# A nanobody against a cupin domain: reading the interface side chain by side chain

How do you grip a surface where greasy rings and charged groups sit side by side? Our target, a cupin domain protein from Candidatus Methanofastidiosa, poses that problem. The site is mostly loop, with aromatic side chains among glutamates, an aspartate and arginines. Covering a ring can pay, while burying a charge without a partner usually costs.

The target sequence is: MPFKNLKDIEEKVIYPGYKAKFIHSENITLAHWTIEEGSSFPEHFHENEQILSVLEGKLELRIGDKTKILKQGEAAIIPPYIAHSGKAIKKTNAIDVFYPLRRDYF

Our starting nanobody, 117 residues long, is: EVQLVESGGGLVQPGGSLRLSCVGSGRFIGIASQGWYRQAPGQEPEFLARISASGRTDYADSVKGRFTISRDLAKSTVYLQMDYLKPEDTAVYYCNAEGIFAPDDAWGQGTQVTVSS

Predicted starting complex, target first:
């Protein structure tokens, strides 16, 4: 079924304060994040290229040696294998897109 | 299910060198760090070297200056270069990958290094 409704998708806790609903295509994973204020996501890397777009709130994002607080309308590109971490300054809603798809989130 | 496989162990004379490899497969939510440990017969496990997600390295005093951790992320491989080996370095060497969650931590099966004249 090619049409999706977020209301029908199970929300998963990926890390304390980081919850997401996932849509997986053949090649791409899209994540709808809800991130609680003050929640940190530890520094890590993965093979997947990632684009993170902030829809609401404020998310401090460190990518390699660069850091920025992203707010509504701002986005980041995280290349494959680049270490990154995050902290929600305010409760944040964001979209992540991953290529190749994140089978570890299934 | 993350799997780690060590290779490169063996018998070497004192003063010699060995290079250990650790090839990883399977899936993490994300890799926080990778490292090497060893355990000699009758001894407690010993931390040797760690490389963080960003590439920062940390070494135990006992091996600093003789051992070097490195990695090739595209090949999912972590290396331990061991120089100036001593009989005291005889042990089973294990690689480790630490994920964001504790259940994602992975350990290899170990590879034997024997340093004897």

Everything said here about binding, structures and outcomes alike, is computed rather than measured. Numbering runs sequentially along each chain, not by an antibody scheme.

At the outset, the binder's CDR1 loop lies along the target's Phe45 and Arg102 to Asp104. CDR2 meets target residues Glu43 to Phe45, and CDR3 reaches the target's Tyr15 and Phe41. Every swap is made in the binder, and each trial is compared with the best design so far, which we call the template.

## Trial 1: Gln34Glu

We begin with Gln34Glu, and predicted affinity decreases sharply. This CDR1 glutamine only grazes the target's Phe45, yet with glutamate the complex has no reliable pose. A charge may be unwelcome beside that ring, though so faint a contact explains little. We keep the template.

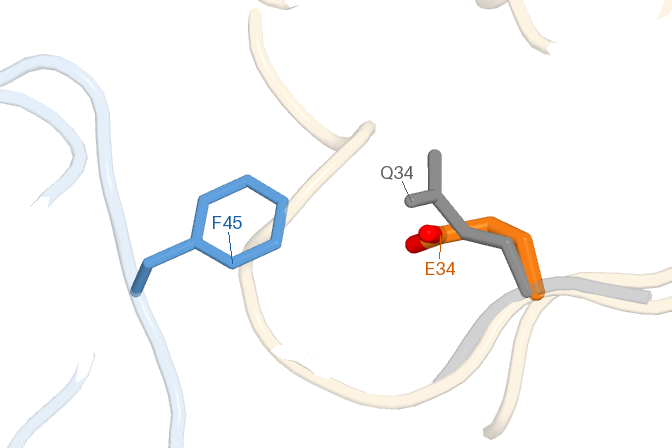
Gln34Glu beside the target's Phe45, with the old side chain gray, the new one orange and the target blue. The close-ups each come from a single predicted structure, whose polar contacts are dashed; the text counts only contacts that most of the models share.

## Trial 2: Ala53Tyr and Ile100Thr

Together, Ala53Tyr and Ile100Thr are predicted to be strongly deleterious. In the template, Ala53 nestles against the target's Glu43, His44 and Phe45, while Ile100 covers its Tyr15, Phe41, Pro42 and His44. The variant cannot be placed confidently. Tyrosine may crowd the first spot, or threonine may be too polar for the second.

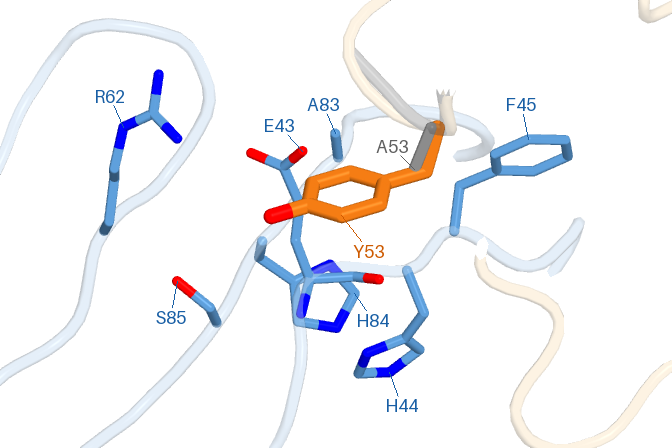
Ala53Tyr near the target's Glu43, His44 and Phe45.

## Trial 3: Ser54Thr

Ser54Thr brings a large decrease in predicted affinity. The CDR2 serine just brushes the target's Glu43 and Ala83, and threonine leaves no dependable pose. Perhaps its branching methyl group strains the loop, but the contacts cannot tell us.

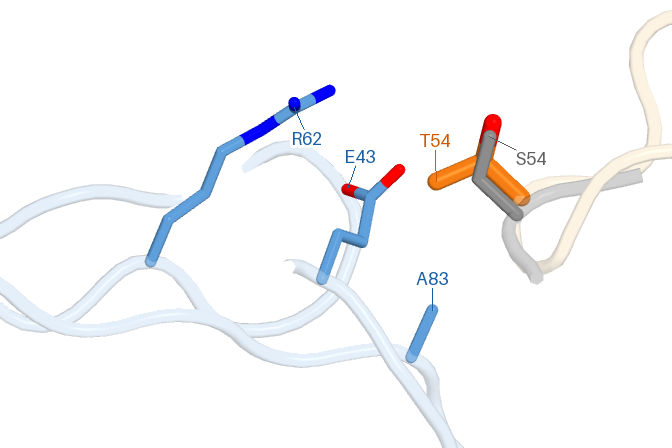
Ser54Thr with the target's Glu43, Arg62 and Ala83.

## Trial 4: Phe28Leu, Ile29Leu and Phe101Tyr

The combination of Phe28Leu, Ile29Leu and Phe101Tyr is predicted to be neutral. Binder position 28 leaves the fringe of the target's Arg102 and Asp104 to rest on Phe45 and pair backbones with Glu47. Position 29 trades a backbone hydrogen bond to the target's Arg102 and contact with Tyr105 for packing on Asp104. Tyr101 hydrogen-bonds to the backbone of the target's Ile14 but loses Tyr15. Gains and losses seem to cancel, and the template stands.

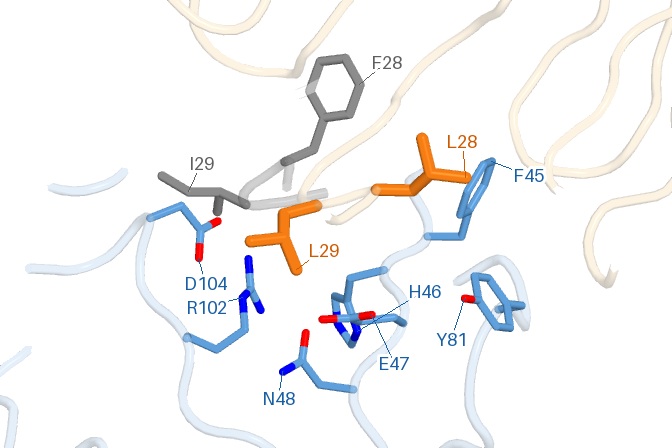
Ile29Leu and Phe28Leu among the target's Phe45, Glu47, Arg102 and Asp104.

## Trial 5: Phe28Tyr, Ile29Val and Ser52Lys

With Phe28Tyr, Ile29Val and Ser52Lys, predicted affinity holds about level. Tyr28 makes the same contacts as Leu28 did, and Val29 moves onto the target's His46 and Asp104. Lys52 loses serine's faint touch on the target's Glu43, so the opposite charges form no lasting pair. The binder's Gly30 gains a backbone bond to the target's Phe45, and its Phe101 shifts from Tyr15 to Phe41. We adopt none of these swaps.

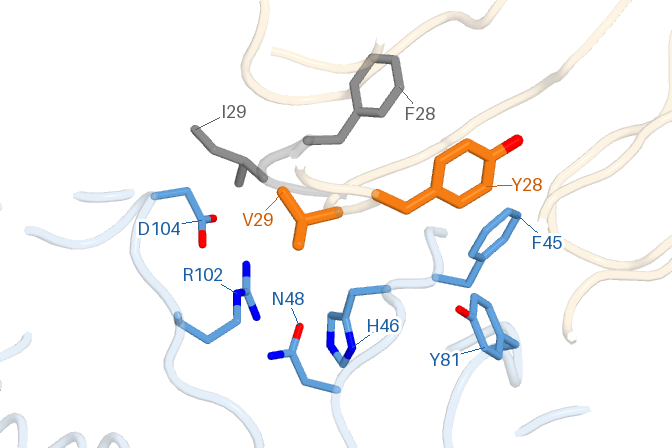
Ile29Val and Phe28Tyr near the target's Phe45, His46 and Asp104.

## Trial 6: Ser54Glu and Phe101Tyr

Pairing Ser54Glu with Phe101Tyr is predicted to be highly deleterious. No trustworthy pose emerges. Tyr101 was tolerated in trial 4, so suspicion falls on Glu54, which could bring negative charge near the target's Glu43. This trial does not isolate it, however.

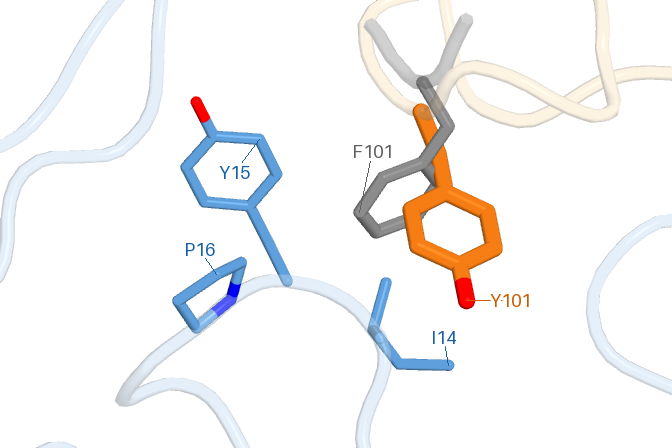
Phe101Tyr beside the target's Ile14, Tyr15 and Pro16.

## Trial 7: Arg27Gly, Ile29Tyr and Ile100Leu

Arg27Gly, Ile29Tyr and Ile100Leu are together predicted to be beneficial. Glycine removes a positive charge that sat close to the target's Arg103. Tyr29 spreads across the target's Glu47, Asn48, Arg102, Arg103 and Asp104, where a broad ring with a polar tip plausibly suits the long polar side chains. Leu100 keeps only Pro42 and His44 of isoleucine's partners. Meanwhile, the binder's Phe28 and Gly30 gain backbone hydrogen bonds to the target's Glu47 and Phe45, respectively. We cannot divide the credit, and all three swaps enter the template.

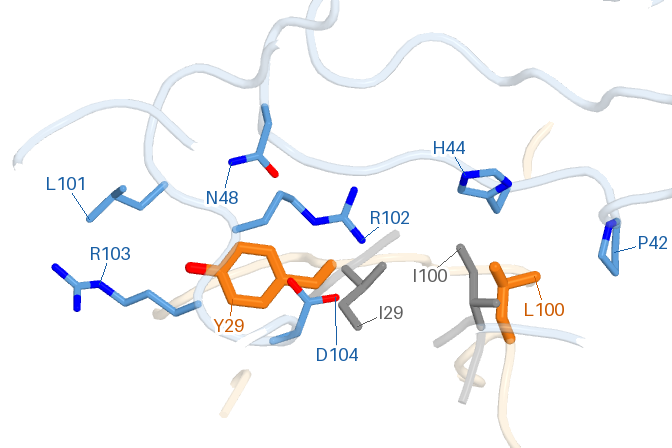
Ile29Tyr and Ile100Leu with the target's Pro42, His44, Asn48 and Arg102 to Asp104.

## Trial 8: Tyr29Asn and Ala53Glu

Predicted affinity decreases steeply with Tyr29Asn and Ala53Glu. The first swap removes the broad ring, and the second puts an acid where alanine touches the target's Glu43 and His44. Either could explain why the pose becomes uncertain.

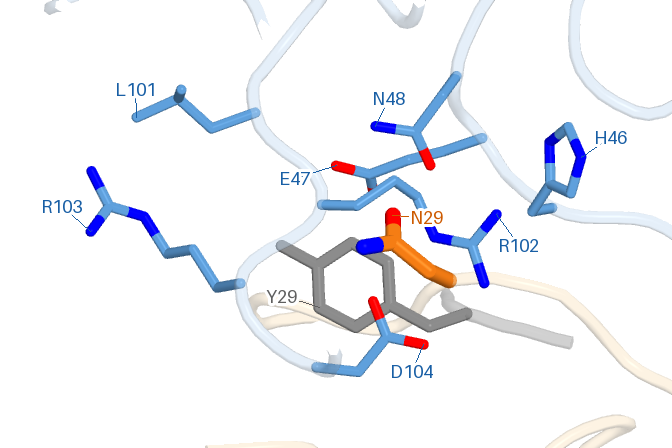
Tyr29Asn near the target's Glu47, Asn48 and Arg102 to Asp104.

## Trial 9: Gly30Pro

On its own, Gly30Pro is predicted to be deleterious. Proline touches the target's His44, but glycine's backbone bond to Phe45 disappears, and the binder's Phe28 and Tyr29 both lose hold of the target's Glu47. Proline has no amide hydrogen and restricts the backbone, so it probably pulls this stretch out of alignment. Glycine stays.

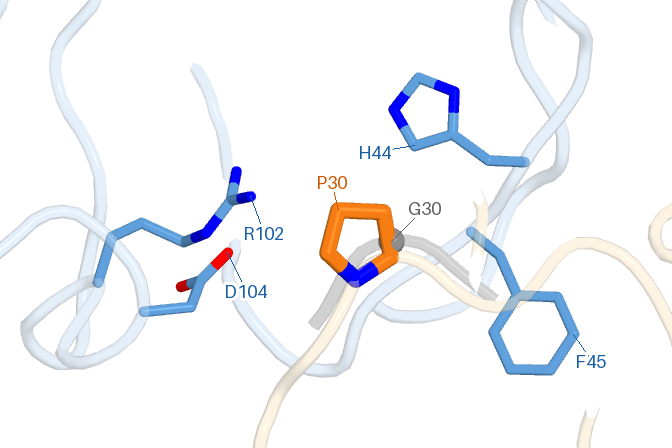
Gly30Pro beside the target's His44 and Phe45.

## Trial 10: Gly27Arg and Phe101Asn

Gly27Arg with Phe101Asn comes out neutral in the predictions. Arg27, like glycine, merely skims the target's Glu47. Asn101 retains only a trace of phenylalanine's packing on the target's Ile14 and Tyr15, and the binder's Tyr29 slips off Glu47. Unless the swaps offset each other, neither position contributes much here. The template is unchanged.

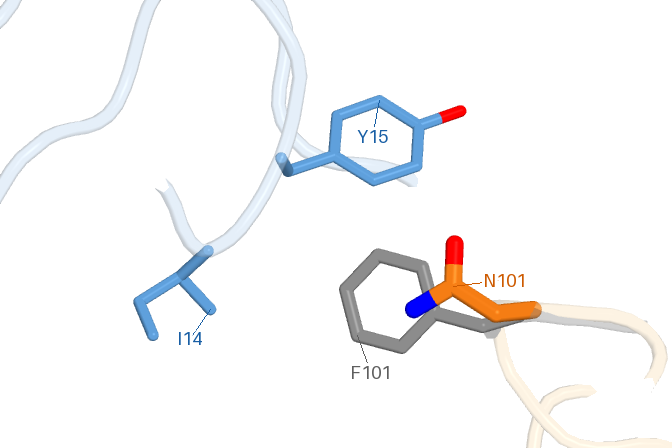
Phe101Asn next to the target's Ile14 and Tyr15.

## Trial 11: Ile31Leu

For Ile31Leu, the decrease in predicted affinity is large. Ile31 holds the target's Phe45 in two ways, by packing and by a backbone hydrogen bond. Leucine has the same atoms yet yields no convincing pose. Isoleucine branches closer to the backbone, which may support both the fit and an extended chain.

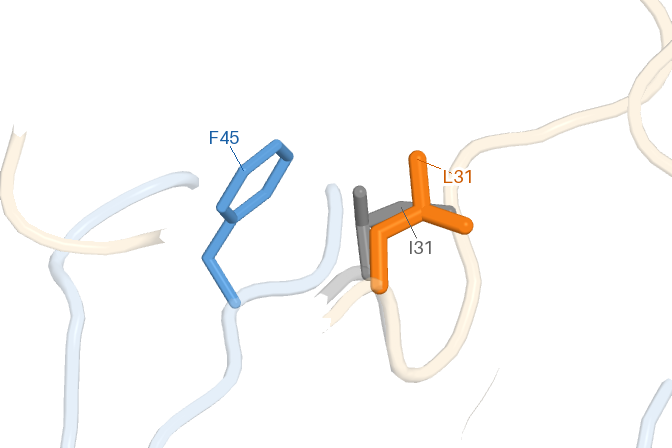
Ile31Leu against the target's Phe45.

## Trial 12: Ser33Gly

Ser33Gly increases predicted affinity. Neither residue makes lasting contact with the target, so the contacts offer no explanation. Glycine might let CDR1 settle more comfortably. We carry it forward.

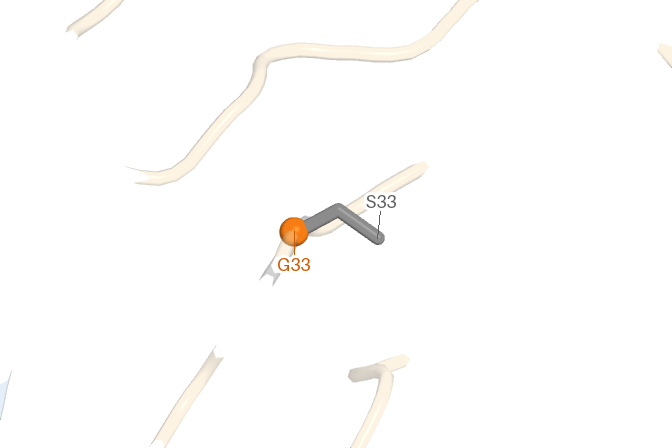
Ser33Gly, with no target residue near enough to draw.

## Trial 13: Phe101Asp and Asp104Ser

The CDR3 swaps Phe101Asp and Asp104Ser are jointly predicted to be beneficial. Position 101 gives up its packing on the target's Ile14, Tyr15 and Phe41, and the binder's position 104 has no stable contact before or after. Its Leu100, however, now reaches the target's Tyr15. The loop may reseat around that leucine, though we cannot say which swap is responsible. Both join the template.

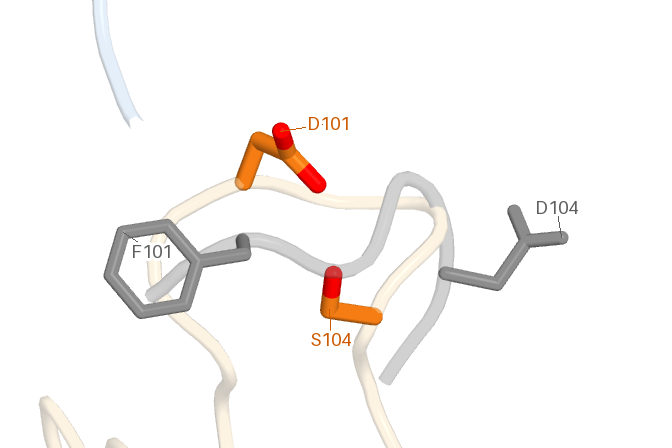
Phe101Asp and Asp104Ser in the binder, with no target residue near enough to draw.

## Trial 14: Tyr29Asn

Tyr29Asn, this time alone, is predicted to be strongly deleterious. Tyrosine spans five target residues and makes a backbone hydrogen bond to Arg102, whereas asparagine keeps only the target's Asp104. The binder's Phe28 also loses one bond to the target's Glu47, and Ala53 gains contact with Phe45. Polarity alone seems insufficient here, probably because asparagine covers so little surface.

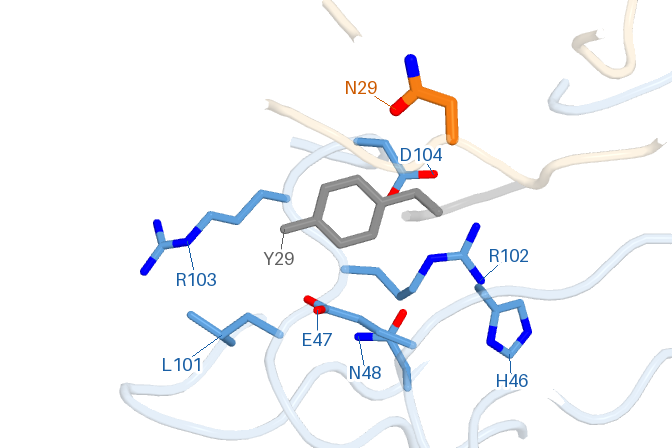
Tyr29Asn among the target's Glu47, Asn48 and Arg102 to Asp104.

## Trial 15: Ala53His and Ser54Lys

Under Ala53His and Ser54Lys, predicted affinity decreases greatly. In the template, Ala53 sits against the target's Glu43 and His44, and Ser54 now hydrogen-bonds to Glu43. Lysine might seem a natural partner for that acid, but no credible pose results. Both replacements are larger, so crowding is a reasonable guess.

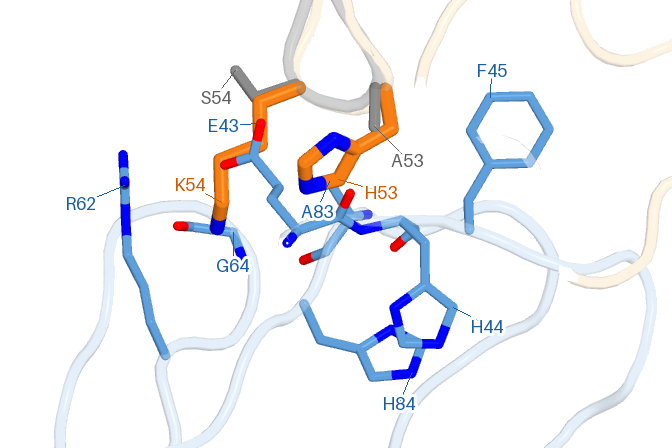
Ala53His and Ser54Lys near the target's Glu43, His44 and Arg62.

## Trial 16: Tyr29Val, Ile31Val and Ala53Asp

Tyr29Val, Ile31Val and Ala53Asp together are predicted to be severely deleterious. They remove the tyrosine ring, trim the side chain on the target's Phe45, and put an acid beside its Glu43. The pose is again unresolved, and no single swap can be blamed.

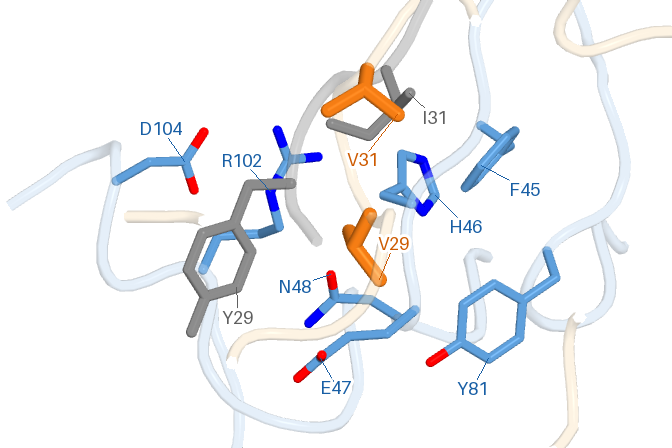
Tyr29Val and Ile31Val with the target's Phe45, Glu47, Arg102 and Asp104.

## The resulting design

The best design is the template from trial 13: EVQLVESGGGLVQPGGSLRLSCVGSGGFYGIAGQGWYRQAPGQEPEFLARISASGRTDYADSVKGRFTISRDLAKSTVYLQMDYLKPEDTAVYYCNAEGLDAPSDAWGQGTQVTVSS

It carries Arg27Gly, Ile29Tyr, Ser33Gly, Ile100Leu, Phe101Asp and Asp104Ser. Its predicted affinity is far higher than at the start, although confidence in the modelled interface is only moderate.

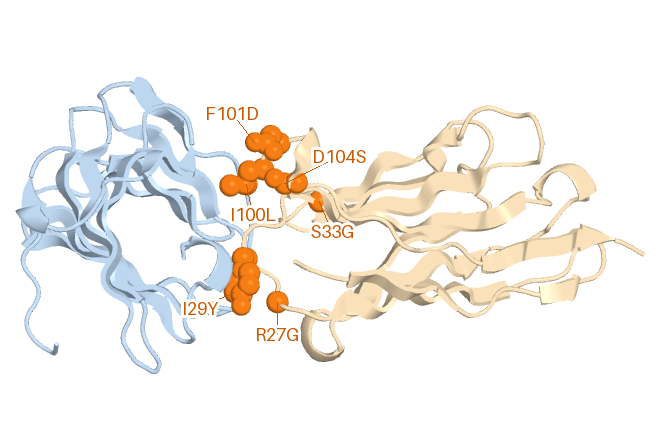
The final complex, with the target pale blue, the binder pale orange and the changed side chains as orange spheres.

## What this target wants

The predictions favor a CDR1 that pairs its backbone with the target's Phe45 and Glu47. The binder's Phe28, Ile31 and framework Leu73 gather around Phe45, and position 31 prefers isoleucine to leucine. At position 29 they favor a broad tyrosine ring spanning the target's Glu47, Asn48 and Arg102 to Asp104. Glycine is preferred to proline at binder position 30 and to serine at 33, and glutamine to glutamate at 34.

In CDR2, the predictions favor small residues, Ala53 and Ser54, against the target's Glu43, which also forms a salt bridge with the binder's Arg56. Every variant enlarging 53 or 54 fares much worse, although only Ser54Thr was tested alone. In CDR3, they favor an aliphatic side chain at 100, here leucine, covering the target's Tyr15, Phe41, Pro42 and His44, while binder position 101 needs no ring.

The changes to avoid, on this computed evidence, are a small polar residue at binder position 29, disruption of the CDR1 backbone, and extra bulk or charge at 53 and 54.